Minibinder design against an Acinetobacter DUF2750 domain-containing protein

Target sequence: MTIDQKELETILLLDAEDRNEFFFDQISETGLVWGLCGEGWASFLDDAQGIQLFPIWSDQELAEVNAKGEWEGFEGKSFTLQQFVEELIPELLQANMQLSIFKIPADSGFIAHPEVLSKRLASKFAS

Starting binder sequence: MTREEMRAVIREFVERLRERLGDDERRIVFVFVYPDRIRVELGGHWLEIDLDGNYRVNFLREER

Co-folded model of the target and the binder:
């Protein structure tokens, strides 16, 4: 419950680059990365590049904006940064998937390679 | 079939696959939802099921 409705509307108007920056600012503060989860974790194919993507968000409310249409009934669920790096990233590499950072219904968000992101997070947030 | 019914089939598929393979419950299940079908992947194995209830599976081959 970290984002109120007025903030949410403002954040959703940002372009993908600004949403990407917001994502990193938020996870550095909270230590959590959110996805959408039902019977398994929501994923999608980026038609333009033919790349399978795993969408992530910095906040539950932002993830759940996307729980519509094809992802109706999915709920926000979090990884700690440790779980994200140690559990999710290896699975993404094995599956040849990349990450979609802060997707909204209108676009696929900022696309990031899991290995690059993992190294960035490990070096920046290691304790 | 409805999306709710497809999701129930997917739950059963994931349960059975984990039992069959002895996989750690922590393994990530990926769910790709398309307008006309759902695809579920676990450890490289996959299931697709369409709105007509037809489905296809693929299991990775094992070496002996």
């Amino acid at each position: 419950m970290t984002i109120d409705q007025k903030e949410l509307e403002t954040i959703l108007l940002l372009d993908a680059e600004d949403r990407n920056e917001f994502f990193f600012d938020q996870i550095s503060e909270t230590g959590l990365v959110w996805g959408l989860c039902g019977e398994g974790w929501a994923s999608f194919l980026d038609d333009a590049q033919g790349i399978q993507l795993f969408p992530i968000w910095s906040d539950q409310e932002l993830a759940e904006v996307n729980a519509k249409g094809e992802w109706e009934g999915f709920e926000g669920k979090s990884f700690t940064l440790q779980q994200f790096v140690e559990e999710l990233i290896p699975e993404l590499l094995q599956a040849n998937m990349q990450l979609s950072i802060f997707k909204i219904p209108a676009d696929s968000g900022f696309i990031a390679h899991p290995e690059v992101l993992s190294k960035r997070l490990a070096s920046k947030f290691a304790s | 079939m409805t999306r709710e019914e497809m999701r129930a089939v997917i739950r059963e598929f994931v349960e059975r696959l984990r039992e069959r393979l002895g996989d750690d419950e922590r393994r990530i299940v990926f769910v790709f939802v398309y307008p006309d079908r759902i695809r579920v992947e676990l450890g490289g194995h996959w299931l697709e099921i369409d709105l007509d209830g037809n489905y296809r599976v693929n299991f990775l081959r094992e070496e002996r």

The binder's first strand pairs with the target strand carrying W41 and S43. On one side lie target loop residues E39, E70, W71 and F74; on the other are target F54, M97 and the helix bearing L88, E91 and L92. All structures and binding outcomes here are computed predictions, not measurements. Mutations are always in the binder, and each variant is compared with the working design, the best so far.

1. V29P+V31A+N58H changes two strand valines that rest on target G40, with V31 also reaching target F74; N58 has no steady contact. The modelled interface deteriorates. The backbone hydrogen bonds persist, but A31 falls short of target F74. Lost packing or strain from proline in a strand could be responsible.

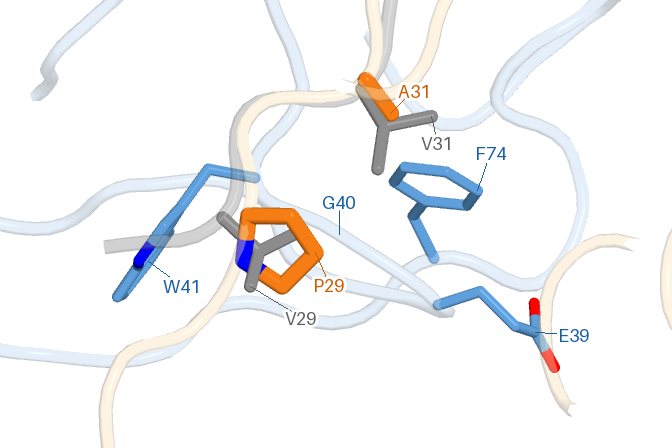
V31A and V29P near target E39, G40, W41 and F74, with old side chains gray, new ones orange and target residues blue. The close-ups each come from a single predicted structure, whose polar contacts are dashed; the discussion ignores those that don't recur across predictions.

2. R3H+R7H+F32Y replaces R3, which grazes target E70; R7, which forms a salt bridge with target E39 and contacts E72 and F74; and F32, which lies against target S43, F44, Q52 and M97. The modelled interface deteriorates sharply. No reliable binding pose emerges, so the new contacts are unknown. Losing arginine's charge and reach is one plausible cause.

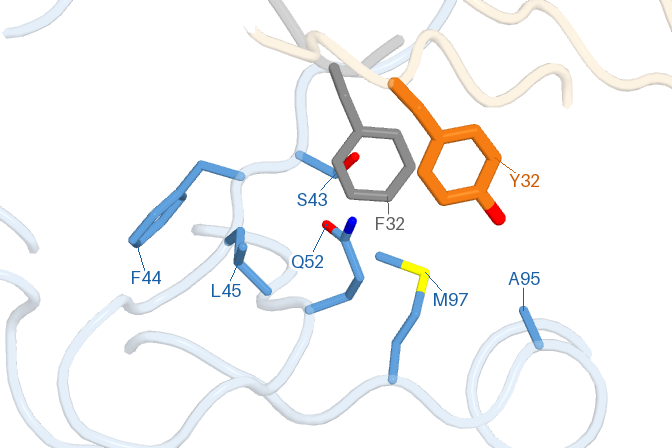
F32Y beside target S43, F44, Q52 and M97.

3. R11V+R26Q+V29I alters helix residue R11, salt-bridged to target E39, loop residue R26, which has no steady partner, and V29, on target G40. The prediction worsens. V11 loses contact, while I29 keeps valine's partners, so the missing charge pair or extra strand bulk may matter.

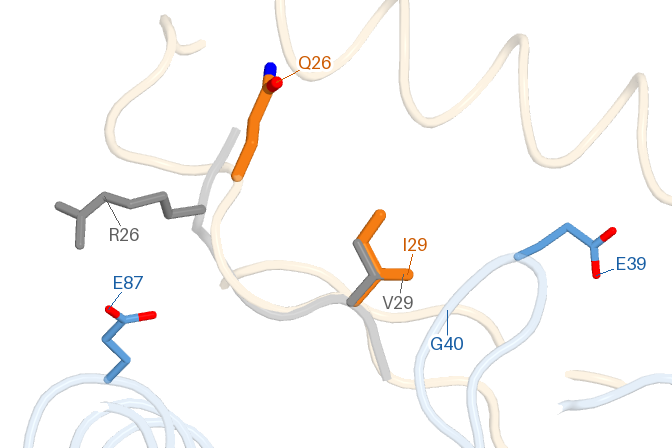
V29I and R26Q with target E39, G40 and E87.

4. I10V+V29A shortens side chains that touch target E39 and G40, respectively. The modelled interface improves, and this becomes the working design. A29 leaves target G40 but keeps its backbone bond to W41. Binder V31 shifts from target F74 to E39, and binder R11 loses its salt bridge. Smaller side chains may let the binder settle more comfortably here.

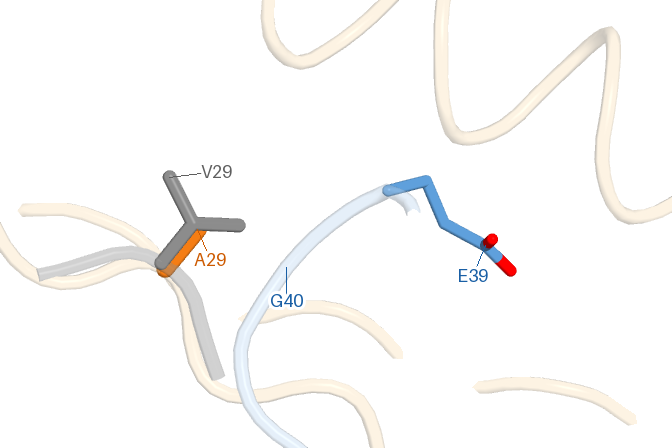
V29A beside target E39 and G40.

5. R26A+I28V trims the loop before the strand, where R26 is free of the target and I28 meets target W41, L88 and E91. The modelled interface is essentially unchanged, and neither mutation is kept. A26 brushes target E87, and V28 retains isoleucine's partners, suggesting that either branched side chain fits.

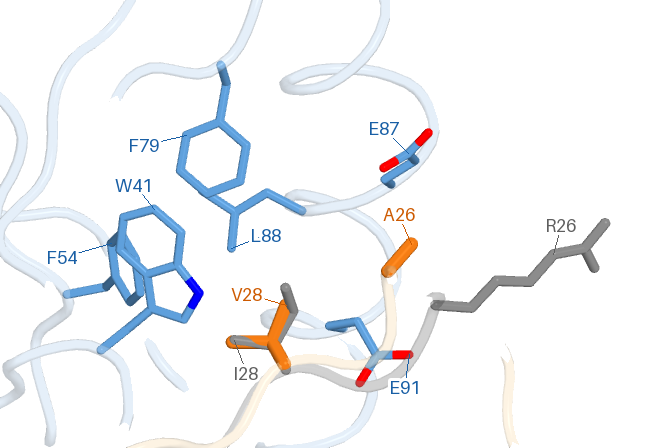
I28V and R26A near target W41, E87, L88 and E91.

6. R7Y+V14I+F30Y changes R7, paired with target E39, V14, which grazes that glutamate, and F30, nestled among target F54, E91, L92, A95 and M97. The modelled interface deteriorates. Y7 keeps its packing but loses the salt bridge and the hydrogen bond to target E72's backbone. Y30 bonds to the backbone of target E91, which loses its salt bridge with binder R27. These lost charge pairs may outweigh the one binder R11 regains.

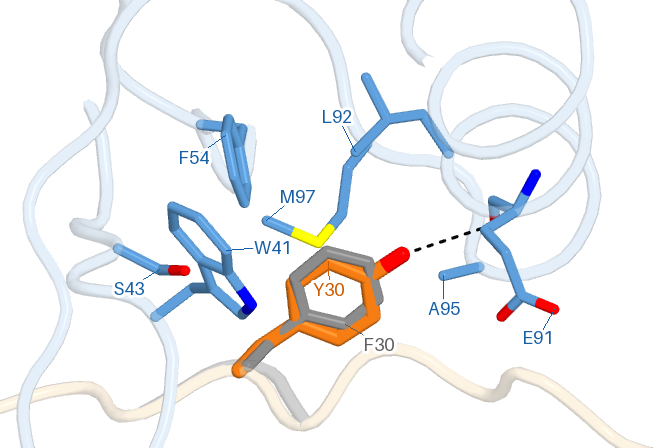
F30Y among target F54, E91, L92, A95 and M97.

7. In E25S+V33Q+Y55V, only V33 starts in steady contact, against target E70, W71 and F74. The modelled interface improves, and all three mutations are carried forward. Q33 keeps target E70 and W71, and binder R3 now settles against target E70. That may help, though the contacts offer no clear explanation.

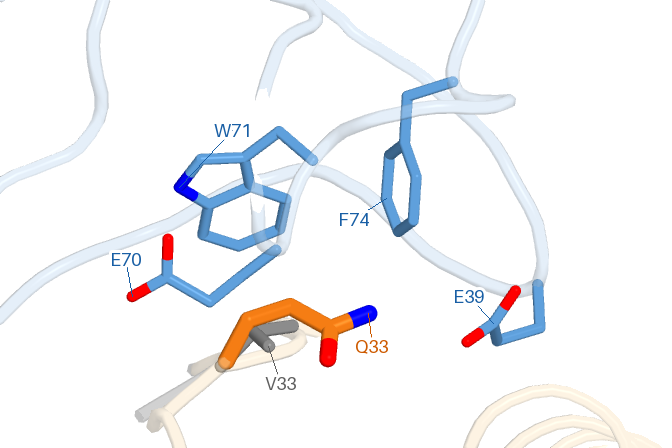
V33Q near target E70, W71 and F74.

8. V31L+Y34K replaces V31, now against target E39, G40, W71 and F74, and Y34, which skims target L45 and E70. The result is a poorer modelled interface. L31 keeps its backbone bonds but loses target W71, and K34 only brushes target E70. Leucine may suit this strand position less well than beta-branched valine.

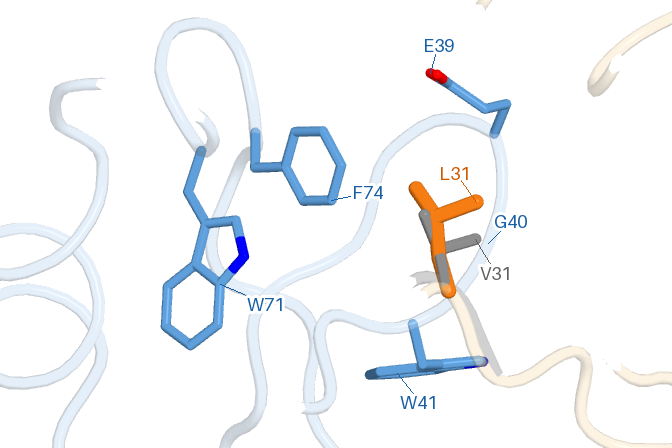
V31L with target E39, G40, W71 and F74.

9. V10T+V14N puts polar groups on the helix, where V10 rests on target E39 and V14 just reaches it. A large deterioration of the modelled interface follows. T10 nearly loses contact, while N14 hydrogen-bonds to that glutamate's backbone. The new bond probably cannot repay the loss of nonpolar packing, perhaps partly within the binder.

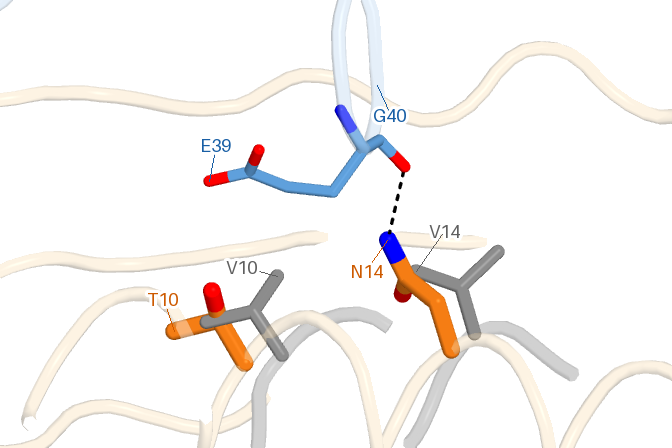
V14N and V10T beside target E39 and G40.

10. Q33L+P35A+L60A changes Q33, on target E70 and W71, P35, lightly touching target E70, and L60, outside the interface. The modelled interface improves, making this the working design. L33 lies against target A42, W71 and F74, while the alanines add no contacts. Leucine plausibly suits this hydrophobic patch, although its effect is not isolated.

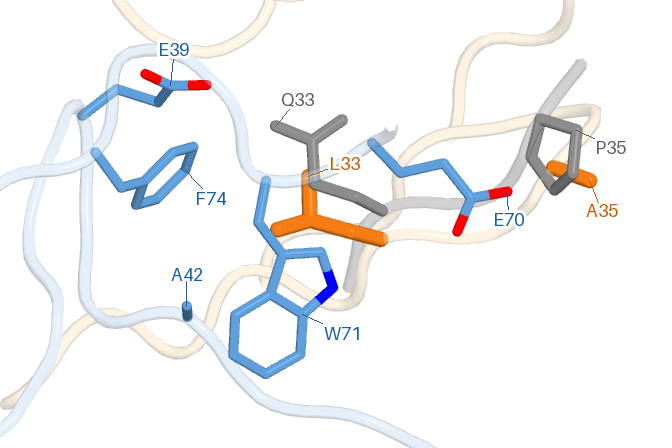
Q33L and P35A near target A42, E70, W71 and F74.

11. L17I+V31L+G43A alters V31, which sits on target E39 and G40, and two residues without steady target contact. Here the modelled interface deteriorates. L31 additionally reaches target F74, and binder R26 meets target E87. Added contact need not mean better fit, as leucine may crowd the paired strands.

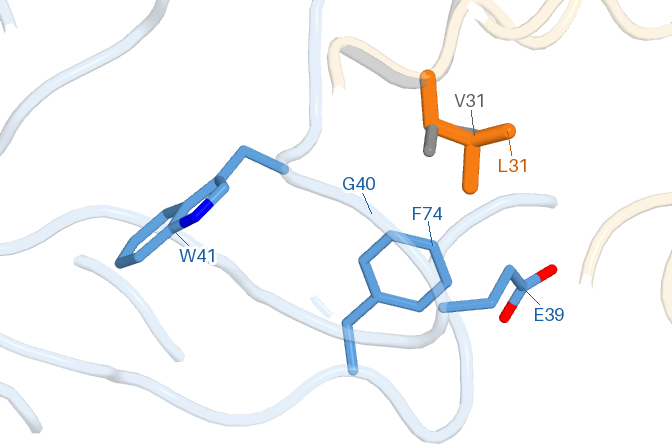
V31L beside target E39, G40, W41 and F74.

12. R11L+F32K+L33M replaces R11, on target E39; F32, on target S43, F44, Q52 and M97; and L33, on target A42, W71 and F74. The modelled interface becomes far worse. K32 loses target F44 and M97, M33 trades target A42 for E70, and L11 keeps its contact. A charge in place of the aromatic ring is a likely cost.

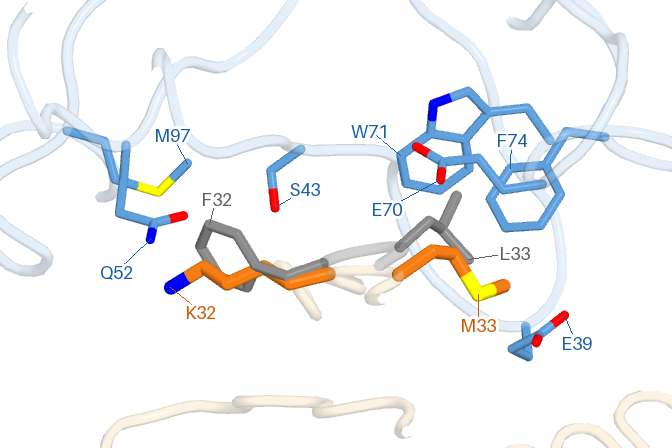
L33M and F32K with target S43, Q52, E70, W71, F74 and M97.

13. V31L+L33V+Y34K changes strand residues touching target E39 and G40, the patch around target A42, and target L45, respectively. The modelled interface deteriorates. L31 gains target F74, V33 gives up target A42 and F74 for E70, and K34 leaves target L45. The strand's hydrophobic bulk seems less well placed.

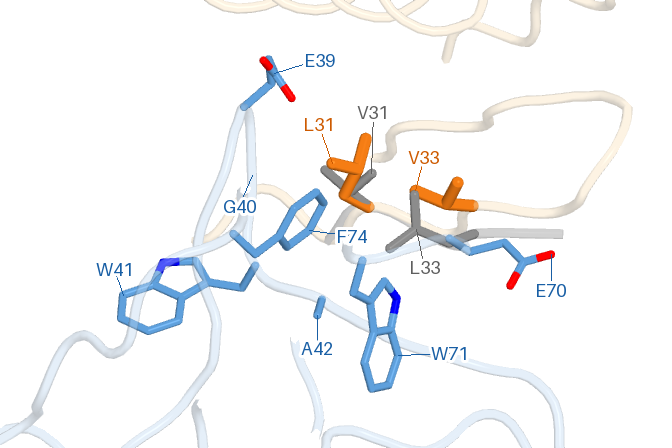
V31L and L33V near target G40, A42, E70 and F74.

14. V31L+L33V swaps the valine over target G40 with the leucine over target A42, leaving binder Y34 intact. The modelled interface falls below that of the working design. Both new residues make the same contacts as in variant 13, and binder V10 again leaves target E39. The swap is thus unfavorable even without Y34K.

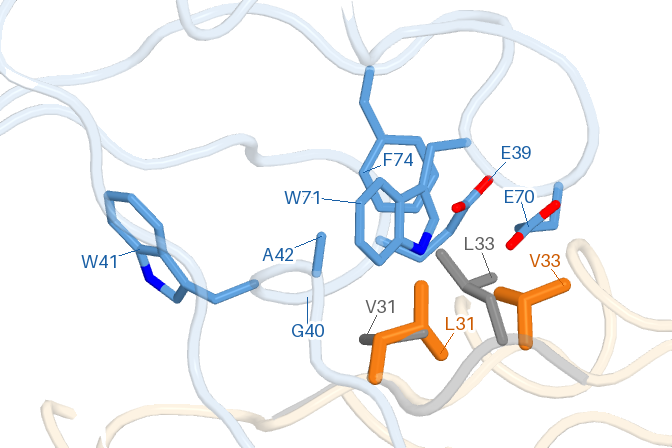
V31L and L33V with target E39, G40, A42 and W71.

15. R27L+F32L+L33M replaces R27, salt-bridged to target E91, F32, whose partners include target M97, and L33, on the target A42 patch. The modelled interface deteriorates. L27 only grazes target E91, L32 misses target M97, and M33 again leaves target A42. Any of these losses could outweigh the new hydrogen bonds to target S43 and Q52.

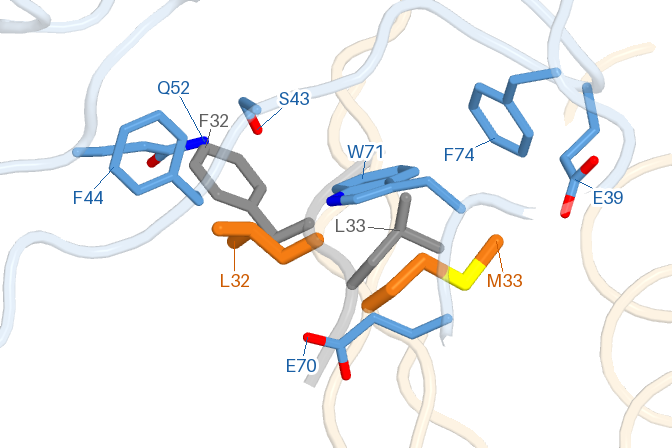
L33M and F32L near target S43, F44, Q52, E70 and W71.

16. V31L+G43A enlarges V31, on target E39 and G40, and a binder loop glycine with no steady target contact. The prediction is worse. L31 adds target F74, while A43 stays out of contact. Poor leucine fit remains plausible, though losing glycine could also strain the loop.

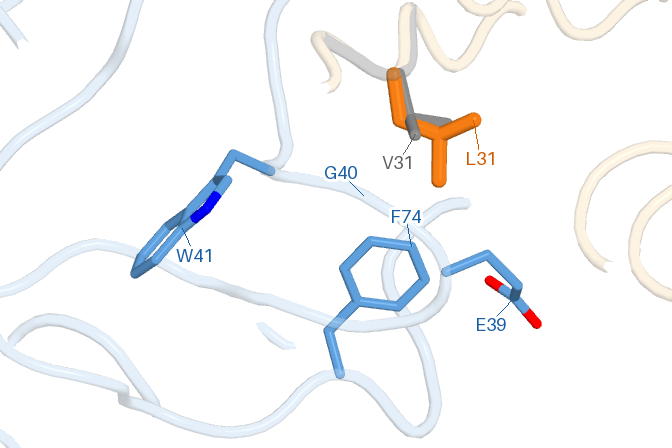
V31L among target E39, G40, W41 and F74.

17. L17I+V31L+Y34K changes L17, off the interface, V31, on target E39 and G40, and Y34, on target L45. The modelled interface deteriorates. L31 reaches target F74, K34 loses target L45, and binder R3 slips off target E70. Every variant containing V31L fares worse, which implicates leucine, although it is never tested alone.

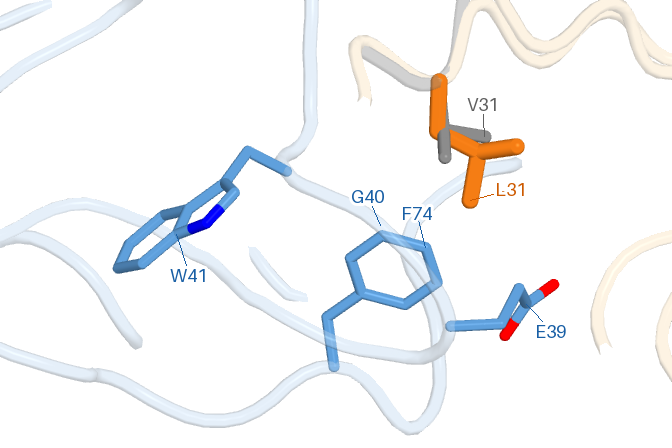
V31L near target E39, G40, W41 and F74.

The best design is variant 10, which differs from the start by I10V+E25S+V29A+V33L+P35A+Y55V+L60A. Its interface is confidently modelled and predicted to be far better than the starting one.

Final binder sequence: MTREEMRAVVREFVERLRERLGDDSRRIAFVFLYADRIRVELGGHWLEIDLDGNVRVNFAREER

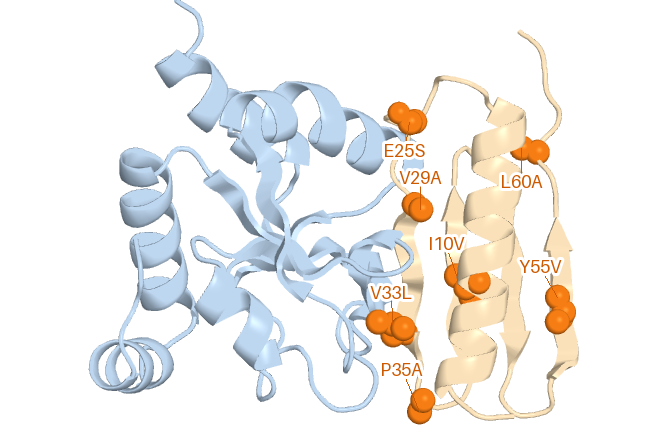
The final complex, with the target pale blue, the binder pale orange and side chains that differ from the start as orange spheres.

The predictions favor a binder strand whose positions 29 and 31 pair through the backbone with target W41 and S43. Compact nonpolar side chains, binder V10, A29 and V31, suit the region around target E39 and G40. Larger hydrophobic ones fill the neighboring patches: binder F30 against target F54, L92 and M97, binder F32 against target F44 and M97, binder L33 against target A42, W71 and F74, and binder Y34 against target L45. Binder position 28 accepts isoleucine or valine, while arginines at 7 and 27 complement target E39 and E91.

Because the mutations come in groups, individual effects remain inferences. The predictions argue against leucine at binder position 31, polar residues at 10 and 14, replacing either phenylalanine at 30 or 32, lysine at 34, and giving up the arginines at 7 and 27.